# Mutating an antibody Fv against 4a-hydroxytetrahydrobiopterin dehydratase

The starting design was an antibody Fv modelled against a largely helical face of 4a-hydroxytetrahydrobiopterin dehydratase from Aliicoccus persicus. Every structure here was predicted, and every effect rests on a computed interface score, not a measurement.

Target sequence: MSVMEQVKKLEDKDWVLKNDDLIVKKFTFENHLDGANFAKKVSVYAEAVIHHPEIRIGYKEVTVGWRTYSEDGLTEKDVAGAKATDRLFKVMF

Starting design: VH: EVQLVESGGGLIQPGGSLRLSCAASGLTFSKSYMSWVRQAPGKGLEWVSVIQDNGNTHYADSVKGRFTISRDNSKNTLYLQMNSLRAEDTAVYYCARKSFGFDSWGQGTLVTVSS VL: DIQMTQSPSSLSASVGDRVTITCQASQDVSIVLNWYQQKPGKAPKLLIYDAETLQTGVPSRFSGSGSGTDFTFTISSLQPEDIATYYCQQIDEYPLTFGQGTRLEIK

The predicted pose of the binder on its target:
Amino acid sequence: MSVMEQVKKLEDKDWVLKNDDLIVKKFTFENHLDGANFAKKVSVYAEAVIHHPEIRIGYKEVTVGWRTYSEDGLTEKDVAGAKATDRLFKVMF
Amino acid sequence: EVQLVESGGGLIQPGGSLRLSCAASGLTFSKSYMSWVRQAPGKGLEWVSVIQDNGNTHYADSVKGRFTISRDNSKNTLYLQMNSLRAEDTAVYYCARKSFGFDSWGQGTLVTVSS
Amino acid sequence: DIQMTQSPSSLSASVGDRVTITCQASQDVSIVLNWYQQKPGKAPKLLIYDAETLQTGVPSRFSGSGSGTDFTFTISSLQPEDIATYYCQQIDEYPLTFGQGTRLEIK
Repeated sequence: MSVMEQVKKLEDKDWVLKNDDLIVKKFTFENHLDGANFAKKVSVYAEAVIHHPEIRIGYKEVTVGWRTYSEDGLTEKDVAGAKATDRLFKVMF
Repeated sequence: EVQLVESGGGLIQPGGSLRLSCAASGLTFSKSYMSWVRQAPGKGLEWVSVIQDNGNTHYADSVKGRFTISRDNSKNTLYLQMNSLRAEDTAVYYCARKSFGFDSWGQGTLVTVSS
Repeated sequence: DIQMTQSPSSLSASVGDRVTITCQASQDVSIVLNWYQQKPGKAPKLLIYDAETLQTGVPSRFSGSGSGTDFTFTISSLQPEDIATYYCQQIDEYPLTFGQGTRLEIK
């Protein structure tokens, strides 16, 4: 299954493809600290797998974006990161 | 196709030194985390060391202070300098690329430390 | 250091059987748990990363699950070529550690 076929499956999980090189999802929380703790868990994962997302922490929401700067588009690393982000959210909440 | 080929294994006496090499191709070596993993005969896998793309290193406690991991990006080559060798260092030594897991491995090179 | 404990240490099963191997971490390793297959005389092969994601080219009969400290590896229908030793590995923190391995044989 190609990377783009996998990205289309992620769109069913509310990930949004932007500019063919970034997949983004917004997560919402009952309180602000849950969002901050989630962002930290995603960051710990990123360090372990050596692939890092853009994370924006807003009030009771966190936006996570995955891309591979060294490539001309998304890679399997970005798909794996998106899947891991969803699993971390599910495990925590 | 990623290829990793280890060399430099052999028989050495306790207290001796040996340097292993791993020639890499089919990857962007300078951007890769590279690792050594060893396996004593009939035993399980033991992580030995990693070197990051920025040159930072980590070691298993069993080898810290005796082994030095290094890389030469101009030659796409990973090294393991092993000093003060002990009988318990006897193993097949694998070169591996670390990503989400160790997704590429060499064939291994045997190091035997024996009197 | 995070100790990884696999169960069982060895097992025999028939072709077509469902096979389950467990891995327990001595502390929370999140989802960063890998599974490897090693056939005799060969280097290990990565099968699963992030606890449940199949490496490219790995047959769909292999699967993984779990998070935190308890992880499971499953072969849904054992094939003759699955004779191997299987290892789990955490990469959450250094030193990176493997389980002791599970030797799988066909009856």

Numbering runs sequentially along each chain, and residues without a VH or VL label belong to the target.

VL Ile31 lay against Tyr45, Ala84, Arg87 and Leu88, with VL Val32 on Tyr45 and Ala48, and VL Ile91 also on Ala48. VL Asp50 hydrogen-bonded to Tyr45. Arg87 formed a salt bridge with VL Glu52 and hydrogen bonds with the backbones of VL Asp50 and Gly66.

VH Phe100 contacted Val49, His51, Lys77 and Ala80, the last shared with VL Tyr49. VH Tyr33 and Lys98 met the loop residue Ile50, and VH Lys98 also hydrogen-bonded to the Ala48 backbone. This design was the first baseline.

## Mutant 1: VH F100L and VL I31W

With VH F100L and VL I31W, predicted binding was far weaker, and no reliable pose emerged. Leucine in CDR-H3 may have covered the Val49 and Ala80 patch less well than the ring did, while tryptophan in CDR-L1 may have crowded Tyr45 and Leu88. Either could have been responsible.

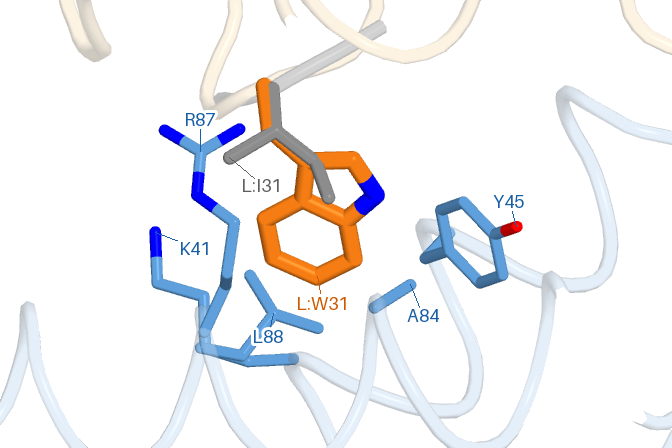
VL I31W, laid onto the earlier pose near Tyr45, Ala84, Arg87 and Leu88, with the old side chain gray, the new one orange and target residues blue. The close-ups each come from a single predicted structure, whose polar contacts are dashed; the text counts only contacts that most of the models share.

## Mutant 2: VH K98Y and VH F100Y

The CDR-H3 pair K98Y and F100Y scored below the baseline. The Fv could not be placed with confidence, so the new contacts were unknown. Tyrosine lacks the flexible reach with which VH Lys98 bonded to the Ala48 backbone, whereas F100Y only added a hydroxyl to an existing ring.

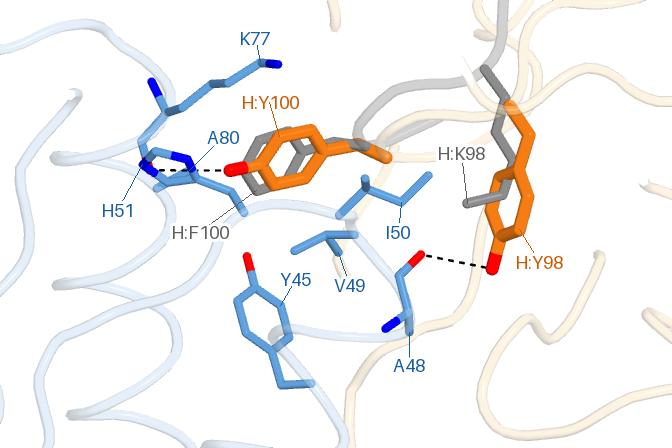
VH K98Y and F100Y near Ala48, Val49, Ile50 and Lys77.

## Mutant 3: VH Y33E and VL A51P

Combining VH Y33E with VL A51P was predicted to be harmful, and left the pose uncertain. Glutamate put a charge where a CDR-H1 ring had covered hydrophobic Ile50. VL Ala51 had only grazed Arg87, but proline there could have distorted CDR-L2 between two residues that held this arginine.

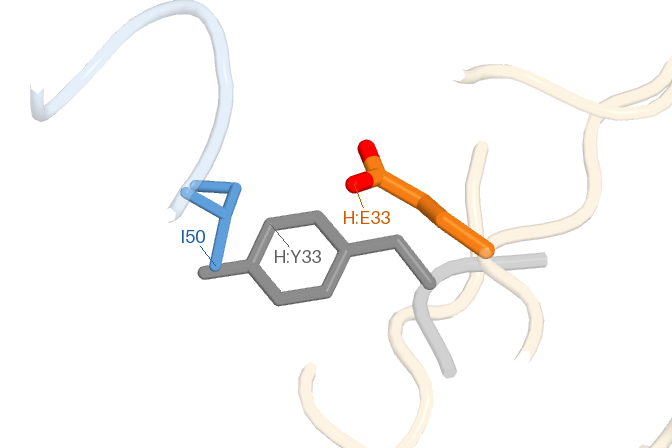
VH Y33E beside Ile50.

## Mutant 4: VH F100Y and VL D92N

The mutant carrying VH F100Y and VL D92N was superior by the score and became the baseline. VH Tyr100 kept the packing on Val49, Lys77 and Ala80, lost His51, and gained a hydrogen bond to the Lys77 backbone. VL Asn92, like the aspartate, only brushed Val44 and Ala48.

The new bond was a plausible contributor, as was removing a charge near nonpolar residues. In hindsight, K98Y was the likelier liability in mutant 2.

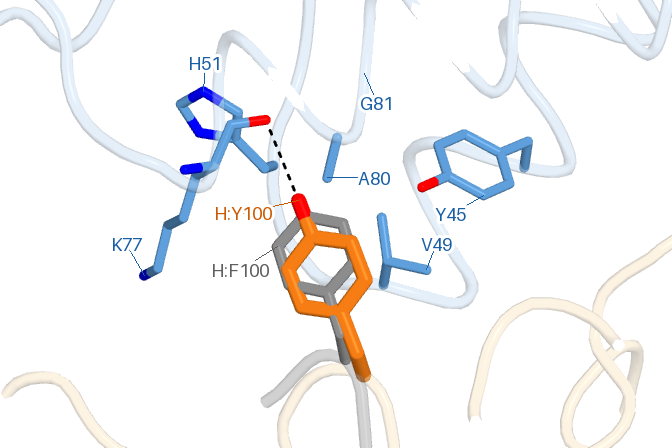
VH F100Y among Val49, His51, Lys77 and Ala80.

## Mutant 5: VH Y33F and VL I91V

VH Y33F with VL I91V scored far below the baseline. No dependable pose was found, although the mutations removed just a hydroxyl from the ring on Ile50 and one carbon from the CDR-L3 side chain on Ala48. Valine may have fallen short of that small alanine, but the old contacts did not explain so large a drop.

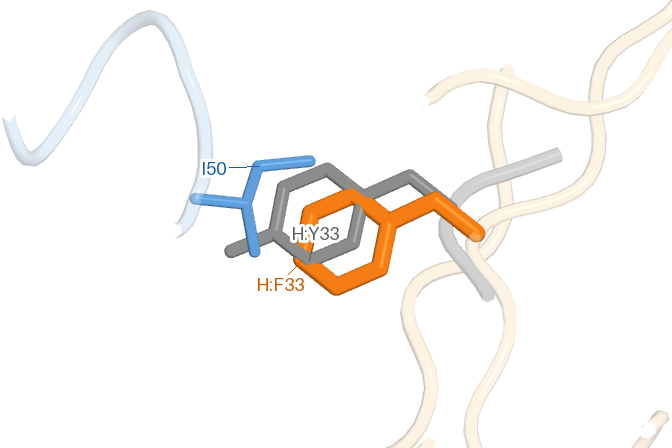
VH Y33F next to Ile50.

## Mutant 6: VH K98I and VL N92M

Together, VH K98I and VL N92M were expected to hurt. VL Met92 packed on Val44, which asparagine had only skimmed, but VH Ile98 lost the hydrogen bond to the Ala48 backbone and made no lasting contact. Neither isoleucine nor the earlier tyrosine supplies lysine's amine, so that bond probably mattered more than the added packing.

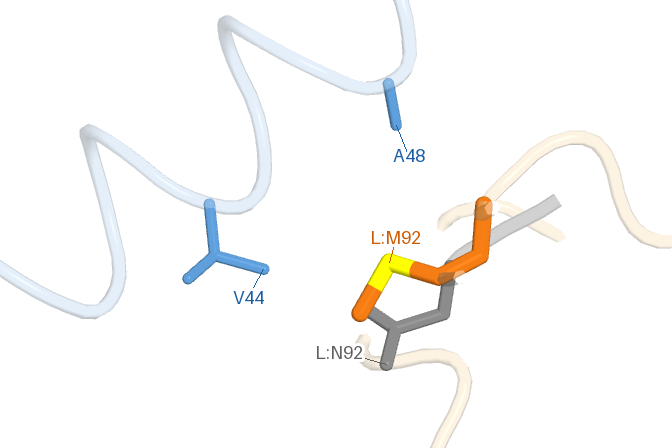
VL N92M near Val44 and Ala48.

## Mutant 7: VL I31Y and VL I91H

Predicted binding became much weaker with VL I31Y and I91H, and the model did not settle on a pose. Both mutations replaced a branched aliphatic side chain with a more polar ring. The sites between Tyr45 and Leu88 and over Ala48 may have lacked room for such rings.

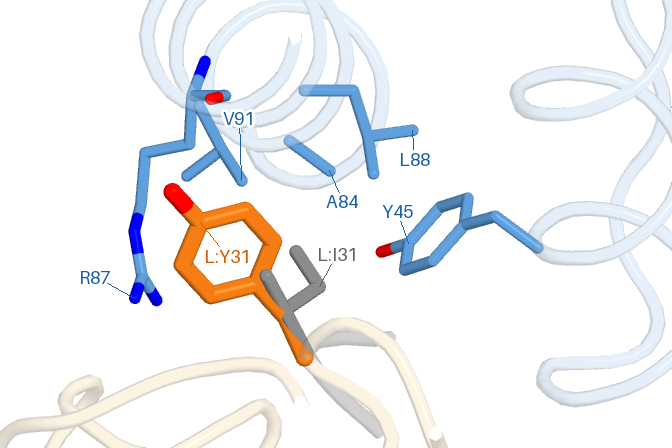
VL I31Y, laid onto the earlier pose, with Tyr45, Ala84, Arg87 and Leu88.

## Mutant 8: VH Y100K and VL I31R

The combination of VH Y100K and VL I31R was far inferior by the score. Without a trustworthy pose, only the old contacts offered clues. Both mutations put positive charge on a packing site beside a basic target residue, Lys77 and Arg87 respectively, so repulsion may have compounded a loss of hydrophobic contact.

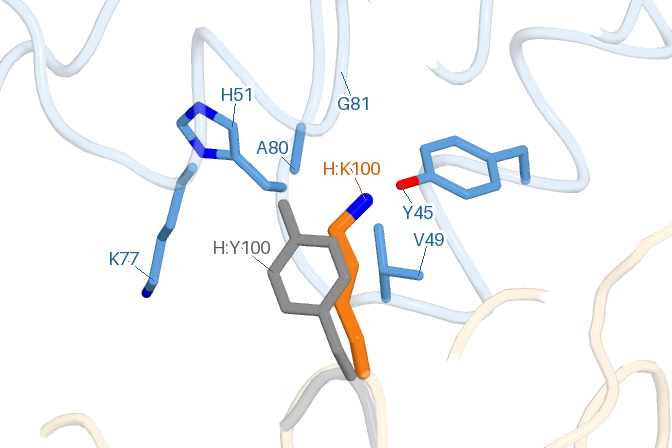
VH Y100K, laid onto the earlier pose, near Val49, Lys77 and Ala80.

## Mutant 9: VH N54S and VL D50V

VH N54S and VL D50V gave stronger predicted binding, and both were carried into the baseline. VH position 54, in CDR-H2, had no persistent contact before or after. VL Val50 gave up the aspartate's hydrogen bond to Tyr45 but kept the packing on it and the backbone bond to Arg87. VL Ile31 lost its contact with Tyr45.

Valine may have suited the aromatic neighbour better than a carboxylate, which is costly to shield from water, though the mutations were not tested separately.

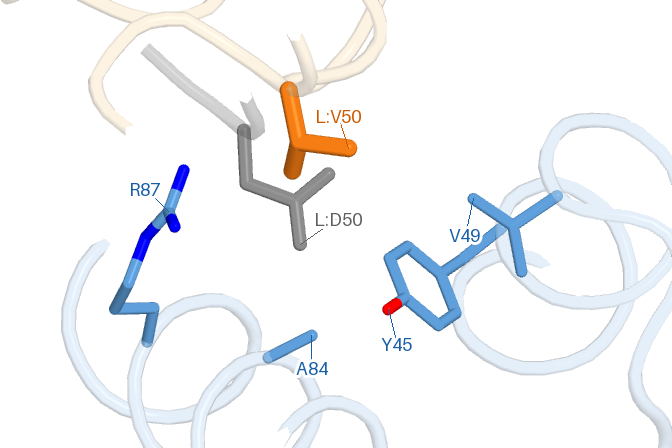
VL D50V with Tyr45, Val49, Ala84 and Arg87.

## Mutant 10: VH Y100L and VL I31Y

Pairing VH Y100L with VL I31Y was predicted to be very harmful, and yielded no credible pose. In this baseline, VH Tyr100 rested on Val49, and VL Ile31 on Ala84, Arg87 and Leu88. As in mutant 1, the first site lost a ring and the second gained one, plausibly spoiling the fit at either.

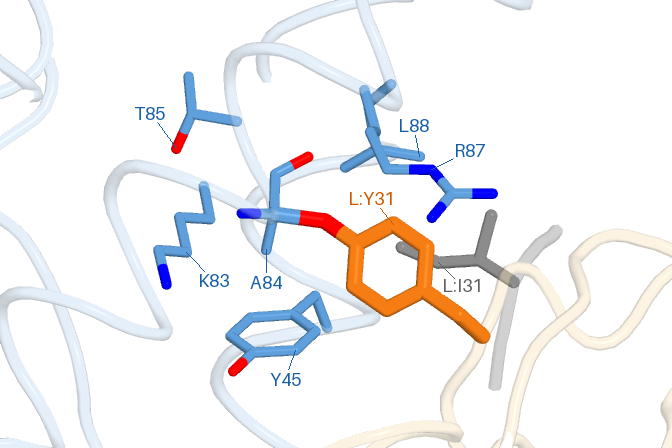
VL I31Y near Tyr45, Ala84, Arg87 and Leu88.

## Mutant 11: VH N56K and VH Y100F

VH N56K with the reversion VH Y100F scored below the baseline. Neither residue at CDR-H2 position 56 engaged the target consistently, and VH Phe100 packed on Lys77 and Ala80 as well as Val49. The result agreed with a preference for tyrosine, but this baseline lacked the bond to Lys77, so the contacts did not explain it.

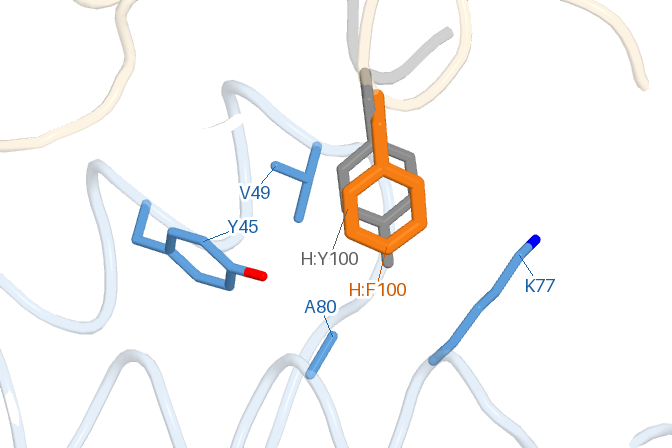
VH Y100F beside Val49, Lys77 and Ala80.

## Mutant 12: VL E52Y and VL T53Y

The adjacent mutations VL E52Y and T53Y were expected to hurt badly. The pose was unresolved, but tyrosine could not have replaced the salt bridge from VL Glu52 to Arg87. VL Thr53 had made no stable contact, and a second ring there may have crowded CDR-L2.

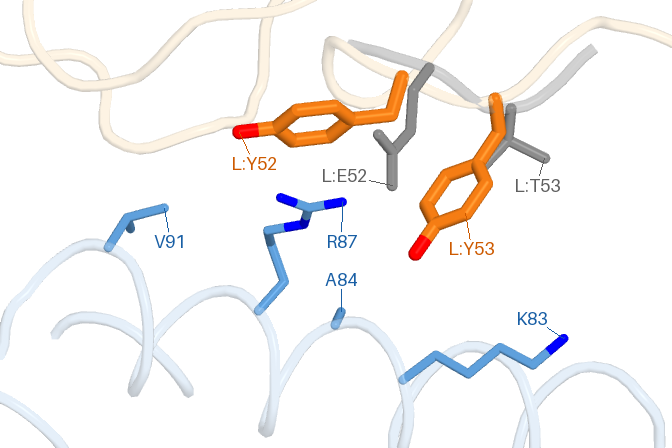
VL E52Y and T53Y near Lys83, Ala84, Arg87 and Val91.

## Mutant 13: VH S99E and VL I31M

With VH S99E and VL I31M, the design was far inferior by the score. Yet VH Glu99 formed a salt bridge with Lys77, where serine had only grazed Ala48, Val49 and Ile50. VL Met31 kept the isoleucine's contacts and added Tyr45, and VH Tyr33 gained a hydrogen bond to Glu47.

These gains did not account for the outcome. A charge beside nonpolar residues, or methionine's flexibility, may have cost more than they returned.

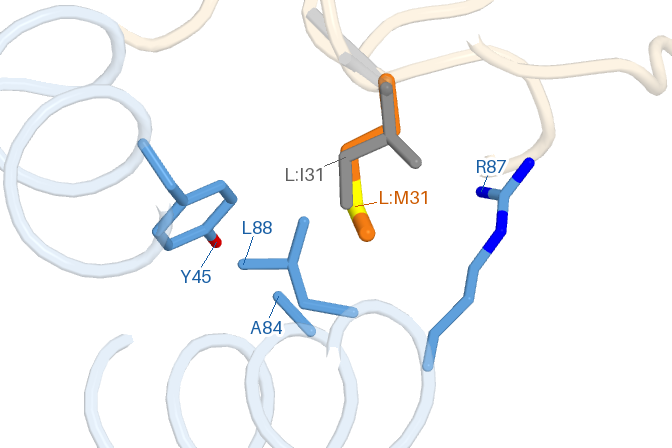
VL I31M among Tyr45, Ala84, Arg87 and Leu88.

## Mutant 14: VL S30E and VL I31L

VL S30E and I31L made predicted binding far weaker. VL Ser30 had lightly touched Lys41 and Leu88, whereas glutamate bridged to Arg87 and packed on Leu88. VL Leu31 kept Ala84 and Arg87 but lost Leu88.

VH Tyr100 regained its bond to the Lys77 backbone, but VL Glu52 stopped packing on Arg87, and the baseline's salt bridge from VL Asp28 to Lys41 disappeared. The mutations seemed to have shifted the Fv at the expense of established contacts.

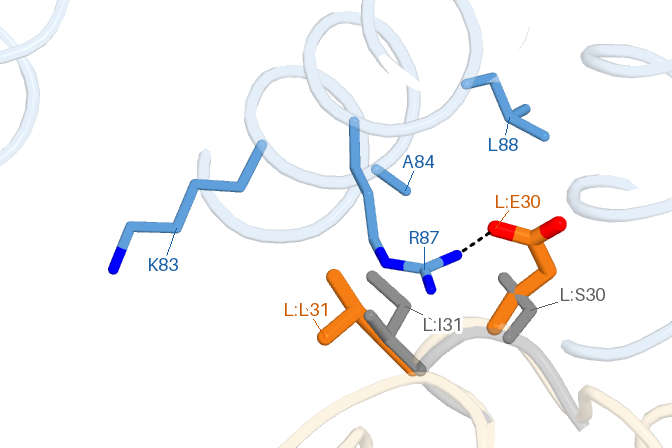
VL S30E and I31L near Ala84, Arg87 and Leu88, with the old binder laid onto the new pose.

## Mutant 15: VH F102L and VL E93Q

VH F102L with VL E93Q scored above the baseline, and both were kept. Neither position, in CDR-H3 and CDR-L3 respectively, held a regular target contact before or after. Any benefit was presumably indirect, perhaps through loop packing or reduced negative charge.

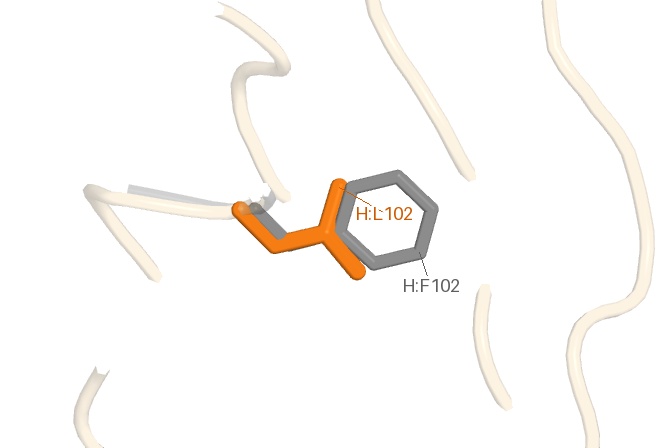
VH F102L, with no target residue close enough to be drawn.

## The final design

Mutant 15 was the best overall, scoring far above the start with a confidently predicted interface. It carried VH N54S, F100Y and F102L, and VL D50V, D92N and E93Q.

Final design: VH: EVQLVESGGGLIQPGGSLRLSCAASGLTFSKSYMSWVRQAPGKGLEWVSVIQDSGNTHYADSVKGRFTISRDNSKNTLYLQMNSLRAEDTAVYYCARKSYGLDSWGQGTLVTVSS VL: DIQMTQSPSSLSASVGDRVTITCQASQDVSIVLNWYQQKPGKAPKLLIYVAETLQTGVPSRFSGSGSGTDFTFTISSLQPEDIATYYCQQINQYPLTFGQGTRLEIK

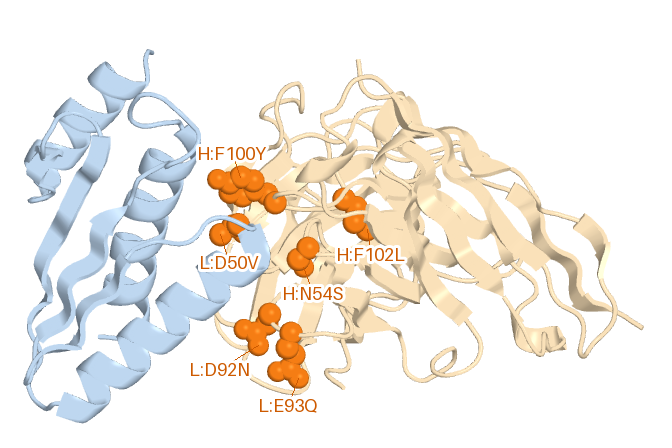
The final complex, with the target pale blue, the binder pale orange and side chains that differ from the start as orange spheres.

## What the target wants from a binder

The predictions favored compact aliphatic side chains on the helices: VL Ile31 on Ala84, Arg87 and Leu88, VL Val32 and Val50 on Tyr45, and VL Ile91 on Ala48. Every mutant that replaced VL Ile31 scored far lower, suggesting a need for its β-branched shape, although a second mutation was always present. Tyrosines were favored at VH 33, on Ile50, and VH 100, on Val49.

The retained polar anchors were VH Lys98 to the Ala48 backbone, VL Glu52 and the VL Val50 backbone to Arg87, and VL Asp28 to Lys41. Elsewhere, each improvement included neutralizing an acidic VL residue, at 50, 92 or 93. The predictions argued against rings at VL 31 and 91, charges on hydrophobic packing sites, and added glutamates, even those that formed new salt bridges.